The target is a DUF1801 domain-containing protein from Flavobacteriaceae.

Target sequence: MTIKTIQLQLAEQISNHNKIWGNLLANLDFGNEAPSYWDVKLKPTHIFVDRINKTFTFKNAAFTFDVNSGVSYGDDHSLFTKQLSGRGTFLFINKTIQLQTLILNKALAIQNK

Starting binder sequence: SNFFEGEFDSIEAEIAYLEMLLDIYDQMLSFYSQLGIEIEEETPFQRAIRLYYMEIIKDIMRRIRRAIFILRRQ

Here is the predicted structure of the unmutated complex.
Amino acid sequence: MTIKTIQLQLAEQISNHNKIWGNLLANLDFGNEAPSYWDVKLKPTHIFVDRINKTFTFKNAAFTFDVNSGVSYGDDHSLFTKQLSGRGTFLFINKTIQLQTLILNKALAIQNK
Amino acid sequence: SNFFEGEFDSIEAEIAYLEMLLDIYDQMLSFYSQLGIEIEEETPFQRAIRLYYMEIIKDIMRRIRRAIFILRRQ
């Protein structure tokens, strides 16, 4: 399995890890408004893979969310994007890889320091 | 007052229900994501349909997360 194939599969599985990304905003203070996470975009070429140790790191995962009072369900969203980095491990399973662990290196510092 | 006034005994019970729903949708999302890994002959059309359903599930989960956040600040 090539490094490029591992990078492609990791990018998909990292960006779709809804539990870790969905929890990023849970403990932040947004005053009278509420956030909602939208997506994560991670380019495969930004993932650095060690296929011997089955580890990876990444930079520039573009995390997108909004902050509003909960009445916005139309097109008018003020989206914010934050670049995040992280690391983890994976397994080879059949002809694919499976994400095993995922750790984000930095909490968001939007309204609290 | 809570987001589902009259349906739950407490704000904590309402949040627990929403977290259960969120977990169910997260399991569905994981199922569709894993299906794309395990299908060796997935066509571009099948992939497009799978990704479309995943986007719908993500939208539902966004709505649930916002509701939980709102309830917790009460």

All structures and binding effects here are computational predictions, not experimental measurements.

With the starting binder as the reference, do Arg47Lys and Arg62Ile together weaken or strengthen its predicted grip?

Prediction: They weaken it. Both sit in the binder's second helix. Arg47 has no stable contact, but Arg62 hydrogen-bonds to target Ser36 and Trp38 and rests against Tyr37 and Trp38. Isoleucine lacks arginine's reach and polar tip, a possible cause, though the swaps are not separated and the design cannot be placed reliably.

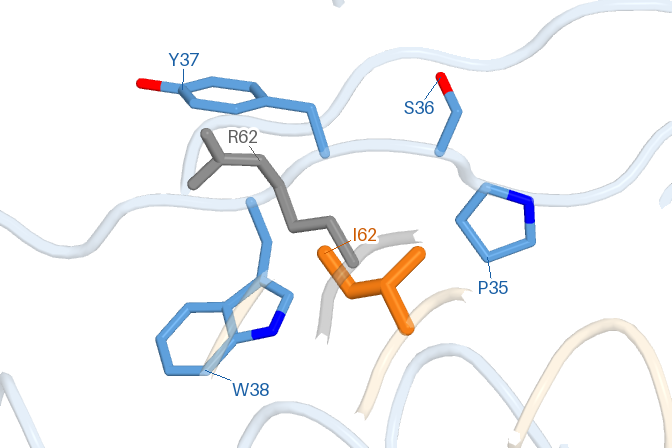
Arg62Ile beside target Ser36, Tyr37 and Trp38, with the old side chain gray, the new one orange and target residues blue. In every panel, a dashed line is a polar contact in that particular model; the text counts only contacts that most of the models share.

Would replacing the reference with the Ile37His design improve the binder?

Prediction: No, a setback. Binder Ile37, in the first helix, has no lasting contact, and the more polar histidine leaves the binding position uncertain. The contacts do not explain why.

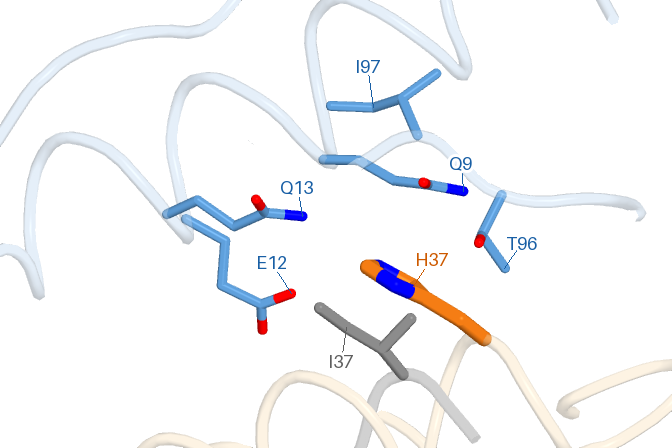
Ile37His near target Gln9, Gln13 and Thr96.

How would Lys58Glu change engagement with the target?

Prediction: It weakens engagement. Lys58, in the binder's second helix, only grazes target Asn16. With glutamate, no dependable complex emerges, so the charge may matter more than that light contact suggests.

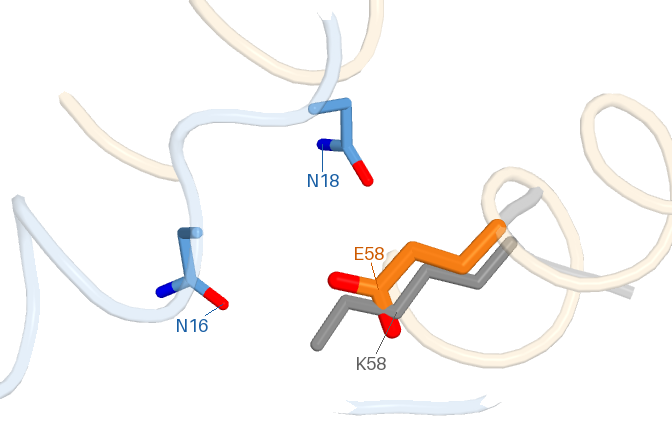
Lys58Glu, overlaid on the reference pose, near target Asn16 and Asn18.

Is the Glu40Tyr design predicted to bind more tightly or more loosely than the reference?

Prediction: More loosely. Glu40 lies in the loop between the binder's helices, without a regular target partner. The tyrosine design has no trustworthy pose, and the cause is unclear.

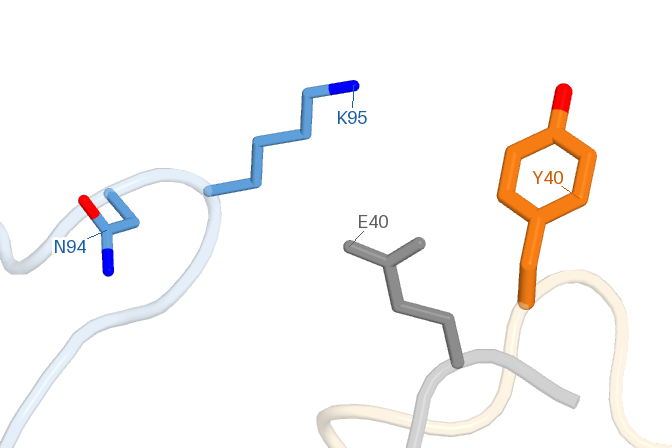
Glu40Tyr near target Asn94 and Lys95.

Would Leu29Ala help or hurt the interaction?

Prediction: Hurt. Leu29, in the binder's first helix, brushes target Asn16 and Asn18. Alanine removes most of that side chain, perhaps costing some packing, but the design's placement is too uncertain to tell.

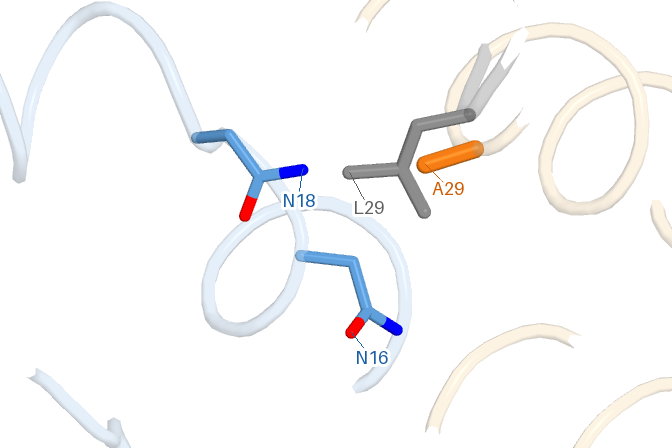
Leu29Ala beside target Asn16 and Asn18.

Rate Leu29Met, Ile37Met and Arg62Phe together: helps, hurts, or neutral?

Prediction: Hurts. The methionines replace binder residues with little or no contact, while phenylalanine cannot supply Arg62's side-chain hydrogen bond to the target's Trp38 backbone. That loss is a plausible cause, but the swaps come together and yield no reliable pose.

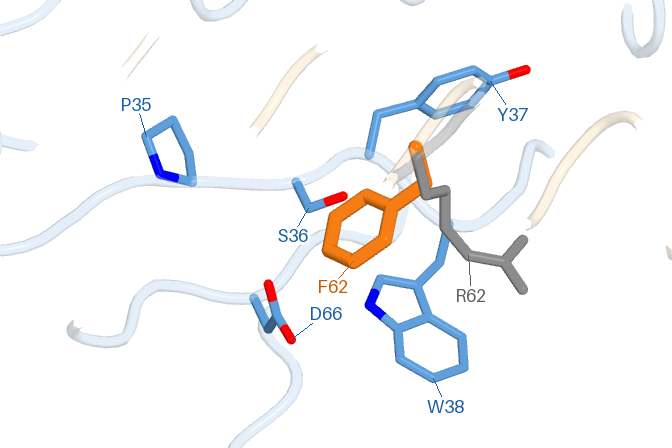
Arg62Phe, overlaid on the reference pose, beside target Ser36, Tyr37 and Trp38.

Do Leu29Tyr and Ile70Leu weaken or strengthen the modelled grip?

Prediction: They weaken it. Tyrosine adds bulk where binder Leu29 skims target Asn16 and Asn18, and leucine reshapes a second-helix side chain that leans on target Ala34. The resulting arrangement is doubtful, and neither swap can be singled out.

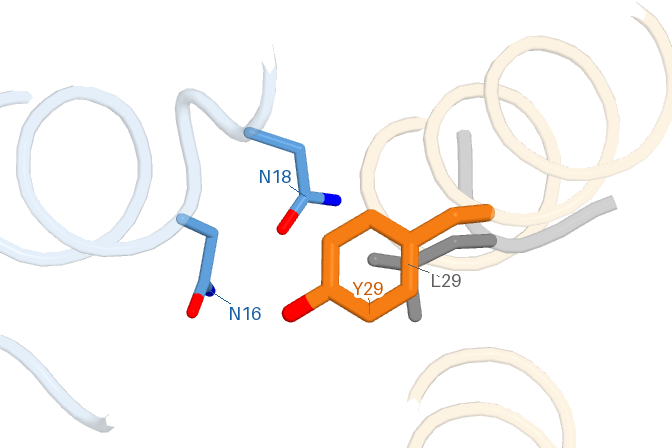
Leu29Tyr beside target Asn16 and Asn18.

Would a design with Lys58Glu and Phe69Arg improve on the reference?

Prediction: No, a step back. Phe69, in the binder's second helix, lies against target Phe30, Ala34 and Pro35, a nonpolar patch unlikely to welcome a charge. However, no convincing pose emerges, and Lys58Glu is already unfavorable alone.

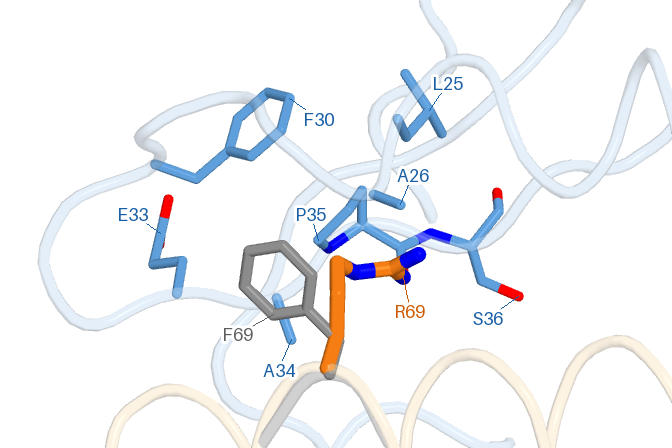
Phe69Arg, overlaid on the reference pose, near target Phe30, Ala34 and Pro35.

How would Ser33Val, Glu40Tyr and Arg66Glu change engagement?

Prediction: They strengthen it, and this design becomes the reference. In the binder's first helix, Ser33 hardly reaches target Asn16, whereas valine packs against both Gln13 and Asn16. Binder Gln34 gains a hydrogen bond to target Gln98, while Tyr40 has no stable partner.

In the second helix, Arg66 gives up hydrogen bonds to target Ala34 and Asn68 and a salt bridge with target Asp66. Glutamate hydrogen-bonds to target Ser36 instead, though its charge sits near that aspartate. Binder Arg65, Phe69 and Arg73 also shed some contacts. Better first-helix packing may outweigh these costs, but no swap earns the credit alone.

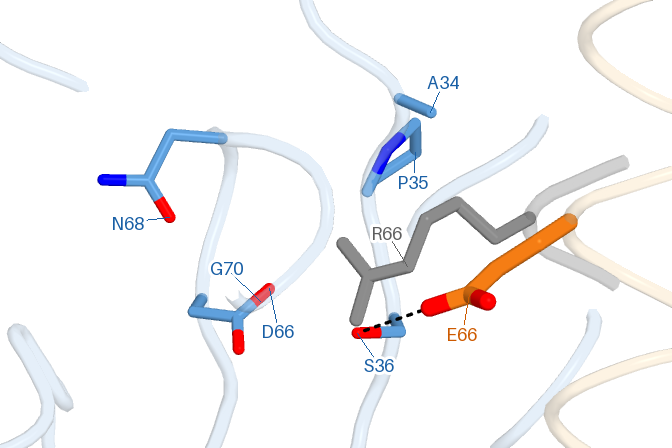
Arg66Glu among target Ala34, Ser36, Asp66 and Asn68.

Is the Val33Ile design predicted to be tighter or looser than the new reference?

Prediction: Much looser. Binder Val33 nestles against target Gln13 and Asn16. Isoleucine is only one carbon larger, yet the design has no credible pose, suggesting little spare room here.

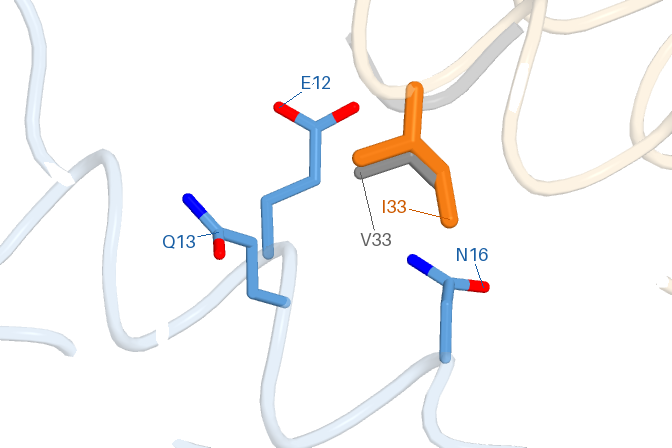
Val33Ile beside target Glu12, Gln13 and Asn16.

Would Leu29Ala, Arg65Lys and Phe69Met help or hurt?

Prediction: Hurt, and badly. In the binder's second helix, Arg65 hydrogen-bonds to the side chain and backbone of target Asn18, while Phe69 covers target Glu33, Ala34 and Pro35. Lysine has fewer hydrogen-bond donors, methionine is more flexible, and Leu29Ala was unfavorable earlier. With the placement unresolved, any could contribute.

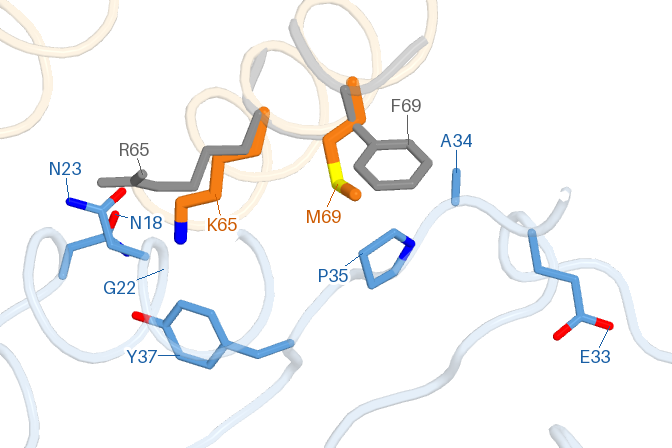
Arg65Lys and Phe69Met, overlaid on the reference pose, near target Asn18, Ala34 and Pro35.

Rate Ile37Thr with Arg73Val: helps, hurts, or neutral?

Prediction: Hurts. Binder Ile37 now packs against target Gln9, Gln13 and Thr96, and threonine trades this for a hydrogen bond to Gln13. Near the end of the second helix, valine loses Arg73's hydrogen bonds to target Gly31 and Asn32. Binder Gln34 also lets go of target Gln98. The new bond apparently cannot offset these combined losses.

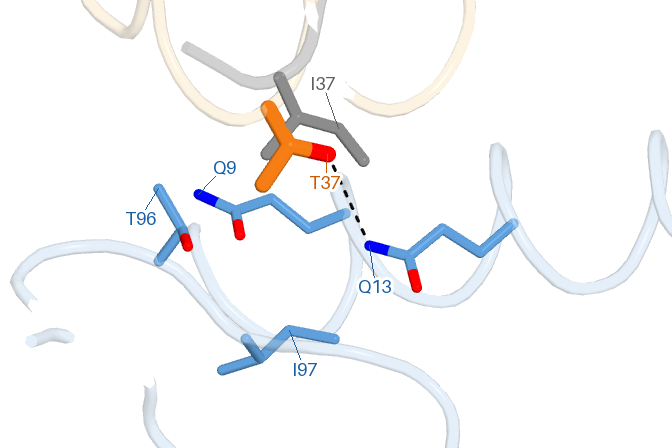
Ile37Thr among target Gln9, Gln13 and Thr96.

Does Phe69Ile weaken or strengthen the predicted grip?

Prediction: It strengthens it, and the swap joins the reference. The binder's ring lay on target Glu33, Ala34 and Pro35, whereas isoleucine meets Ala34, Ser36 and Gly70. Binder Lys58 gains a salt bridge with target Asp39, and binder Arg65 settles against target Ser36 and Trp38, although Glu66 loses its packing on Ser36. The compact, branched side chain may let the whole helix seat better.

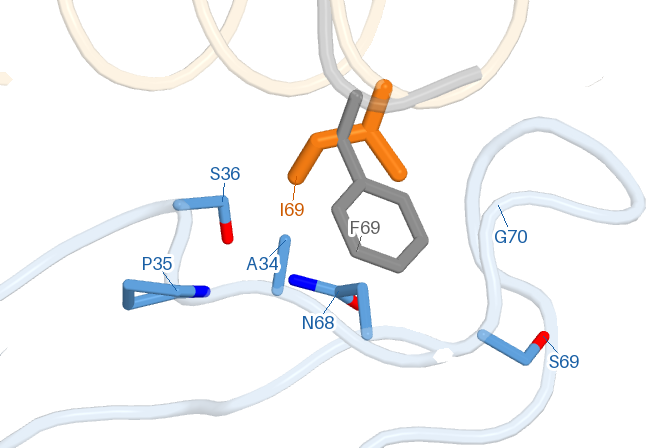
Phe69Ile, with the old binder overlaid on the new pose, beside target Ala34, Ser36 and Gly70.

Would replacing the reference with the Ile37Glu design be an improvement?

Prediction: No, a large setback. Binder Ile37 rests on target Gln9, Gln13 and Thr96, while the glutamate design cannot be positioned with confidence. Lost nonpolar packing and a negative charge near target Glu12 are plausible reasons.

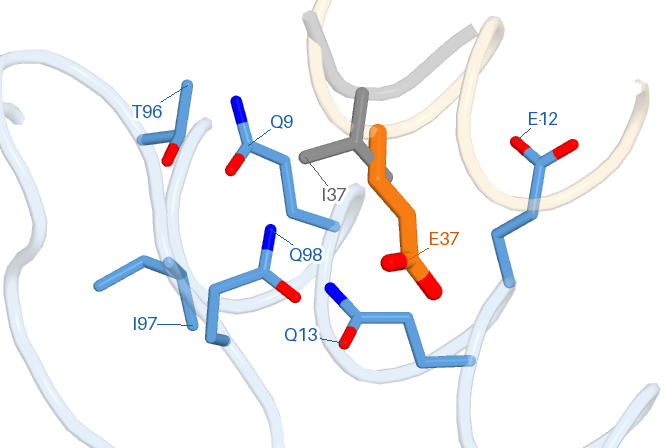
Ile37Glu, overlaid on the reference pose, near target Gln9, Glu12, Gln13 and Thr96.

How would Ile70Thr change engagement?

Prediction: It strengthens engagement and is carried forward. Binder Ile70 by now lies against a target loop at Gly70, Ser72 and Tyr73. Threonine keeps the branched shape but hydrogen-bonds to the Gly70 backbone, and binder Arg73 gains packing on target Val71. A small polar group seems well suited to this accessible backbone.

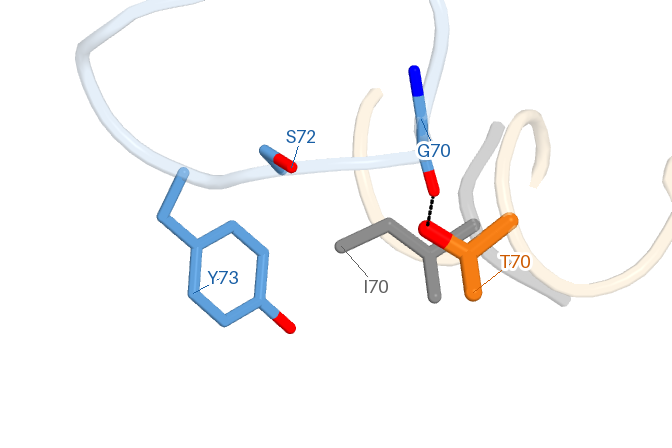
Ile70Thr beside target Gly70, Ser72 and Tyr73.

With Glu38Gln and Ile39Asn, is the design predicted to be tighter or looser than the reference?

Prediction: Tighter, and both swaps are kept. At the end of the binder's first helix, Glu38 grazes target Thr96, and glutamine grazes Thr96 and Gln98. Loop position 39 has no lasting contact either way. Binder Arg65 gains a hydrogen bond to target Asn18, while Lys58 loses its packing on target Tyr37. The benefit may be indirect and cannot be assigned to either swap.

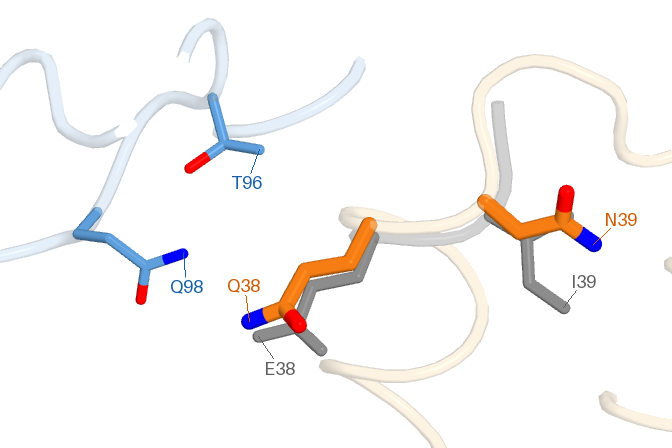
Glu38Gln and Ile39Asn near target Thr96 and Gln98.

This design is the best overall, with a confidently modelled interface and far better predicted binding than the start. It carries Ser33Val, Glu38Gln, Ile39Asn, Glu40Tyr, Arg66Glu, Phe69Ile and Ile70Thr.

Final binder sequence: SNFFEGEFDSIEAEIAYLEMLLDIYDQMLSFYVQLGIQNYEETPFQRAIRLYYMEIIKDIMRRIREAIITLRRQ

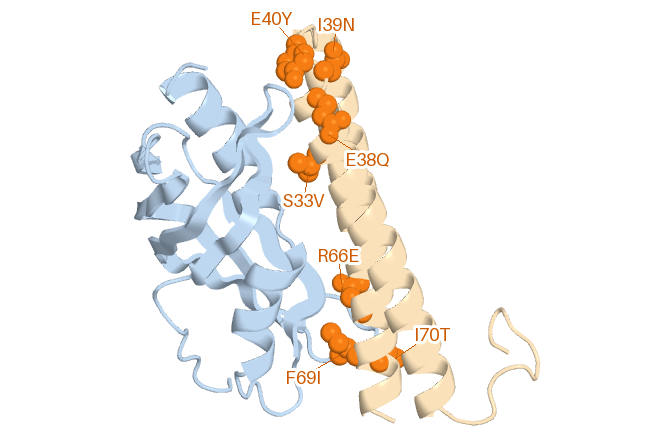
The final complex, with the target pale blue, the binder pale orange and side chains that differ from the start as orange spheres.

For this target, the predictions favor closely fitting nonpolar side chains on the binder's first helix: Val33 against target Gln13 and Asn16, and Ile37 against Gln9, Gln13 and Thr96. Nearby, binder Gln34 hydrogen-bonds to target Gln98, and Tyr40 rests on target Lys95.

Along the second helix, they favor long, positive side chains. Binder Arg47 and Arg50 pair with target Glu12, and Lys58 with target Asp39 and Asn16. Arg62 and Arg65 cover the target's Ser36 to Trp38 strand, with Arg65 also bonding to Asn18. The helix ends best with compact Ile69 on target Ala34, Ser36 and Asn68, followed by Thr70 and Arg73, which hydrogen-bond to the backbone of target Gly70 and Ser69, respectively.

The predictions argue against extra bulk at binder position 33, histidine or glutamate at 37, glutamate at 58 and alanine at 29. Replacing the arginines at 47, 62, 65 or 73 also looks risky, although those swaps appear only in combinations.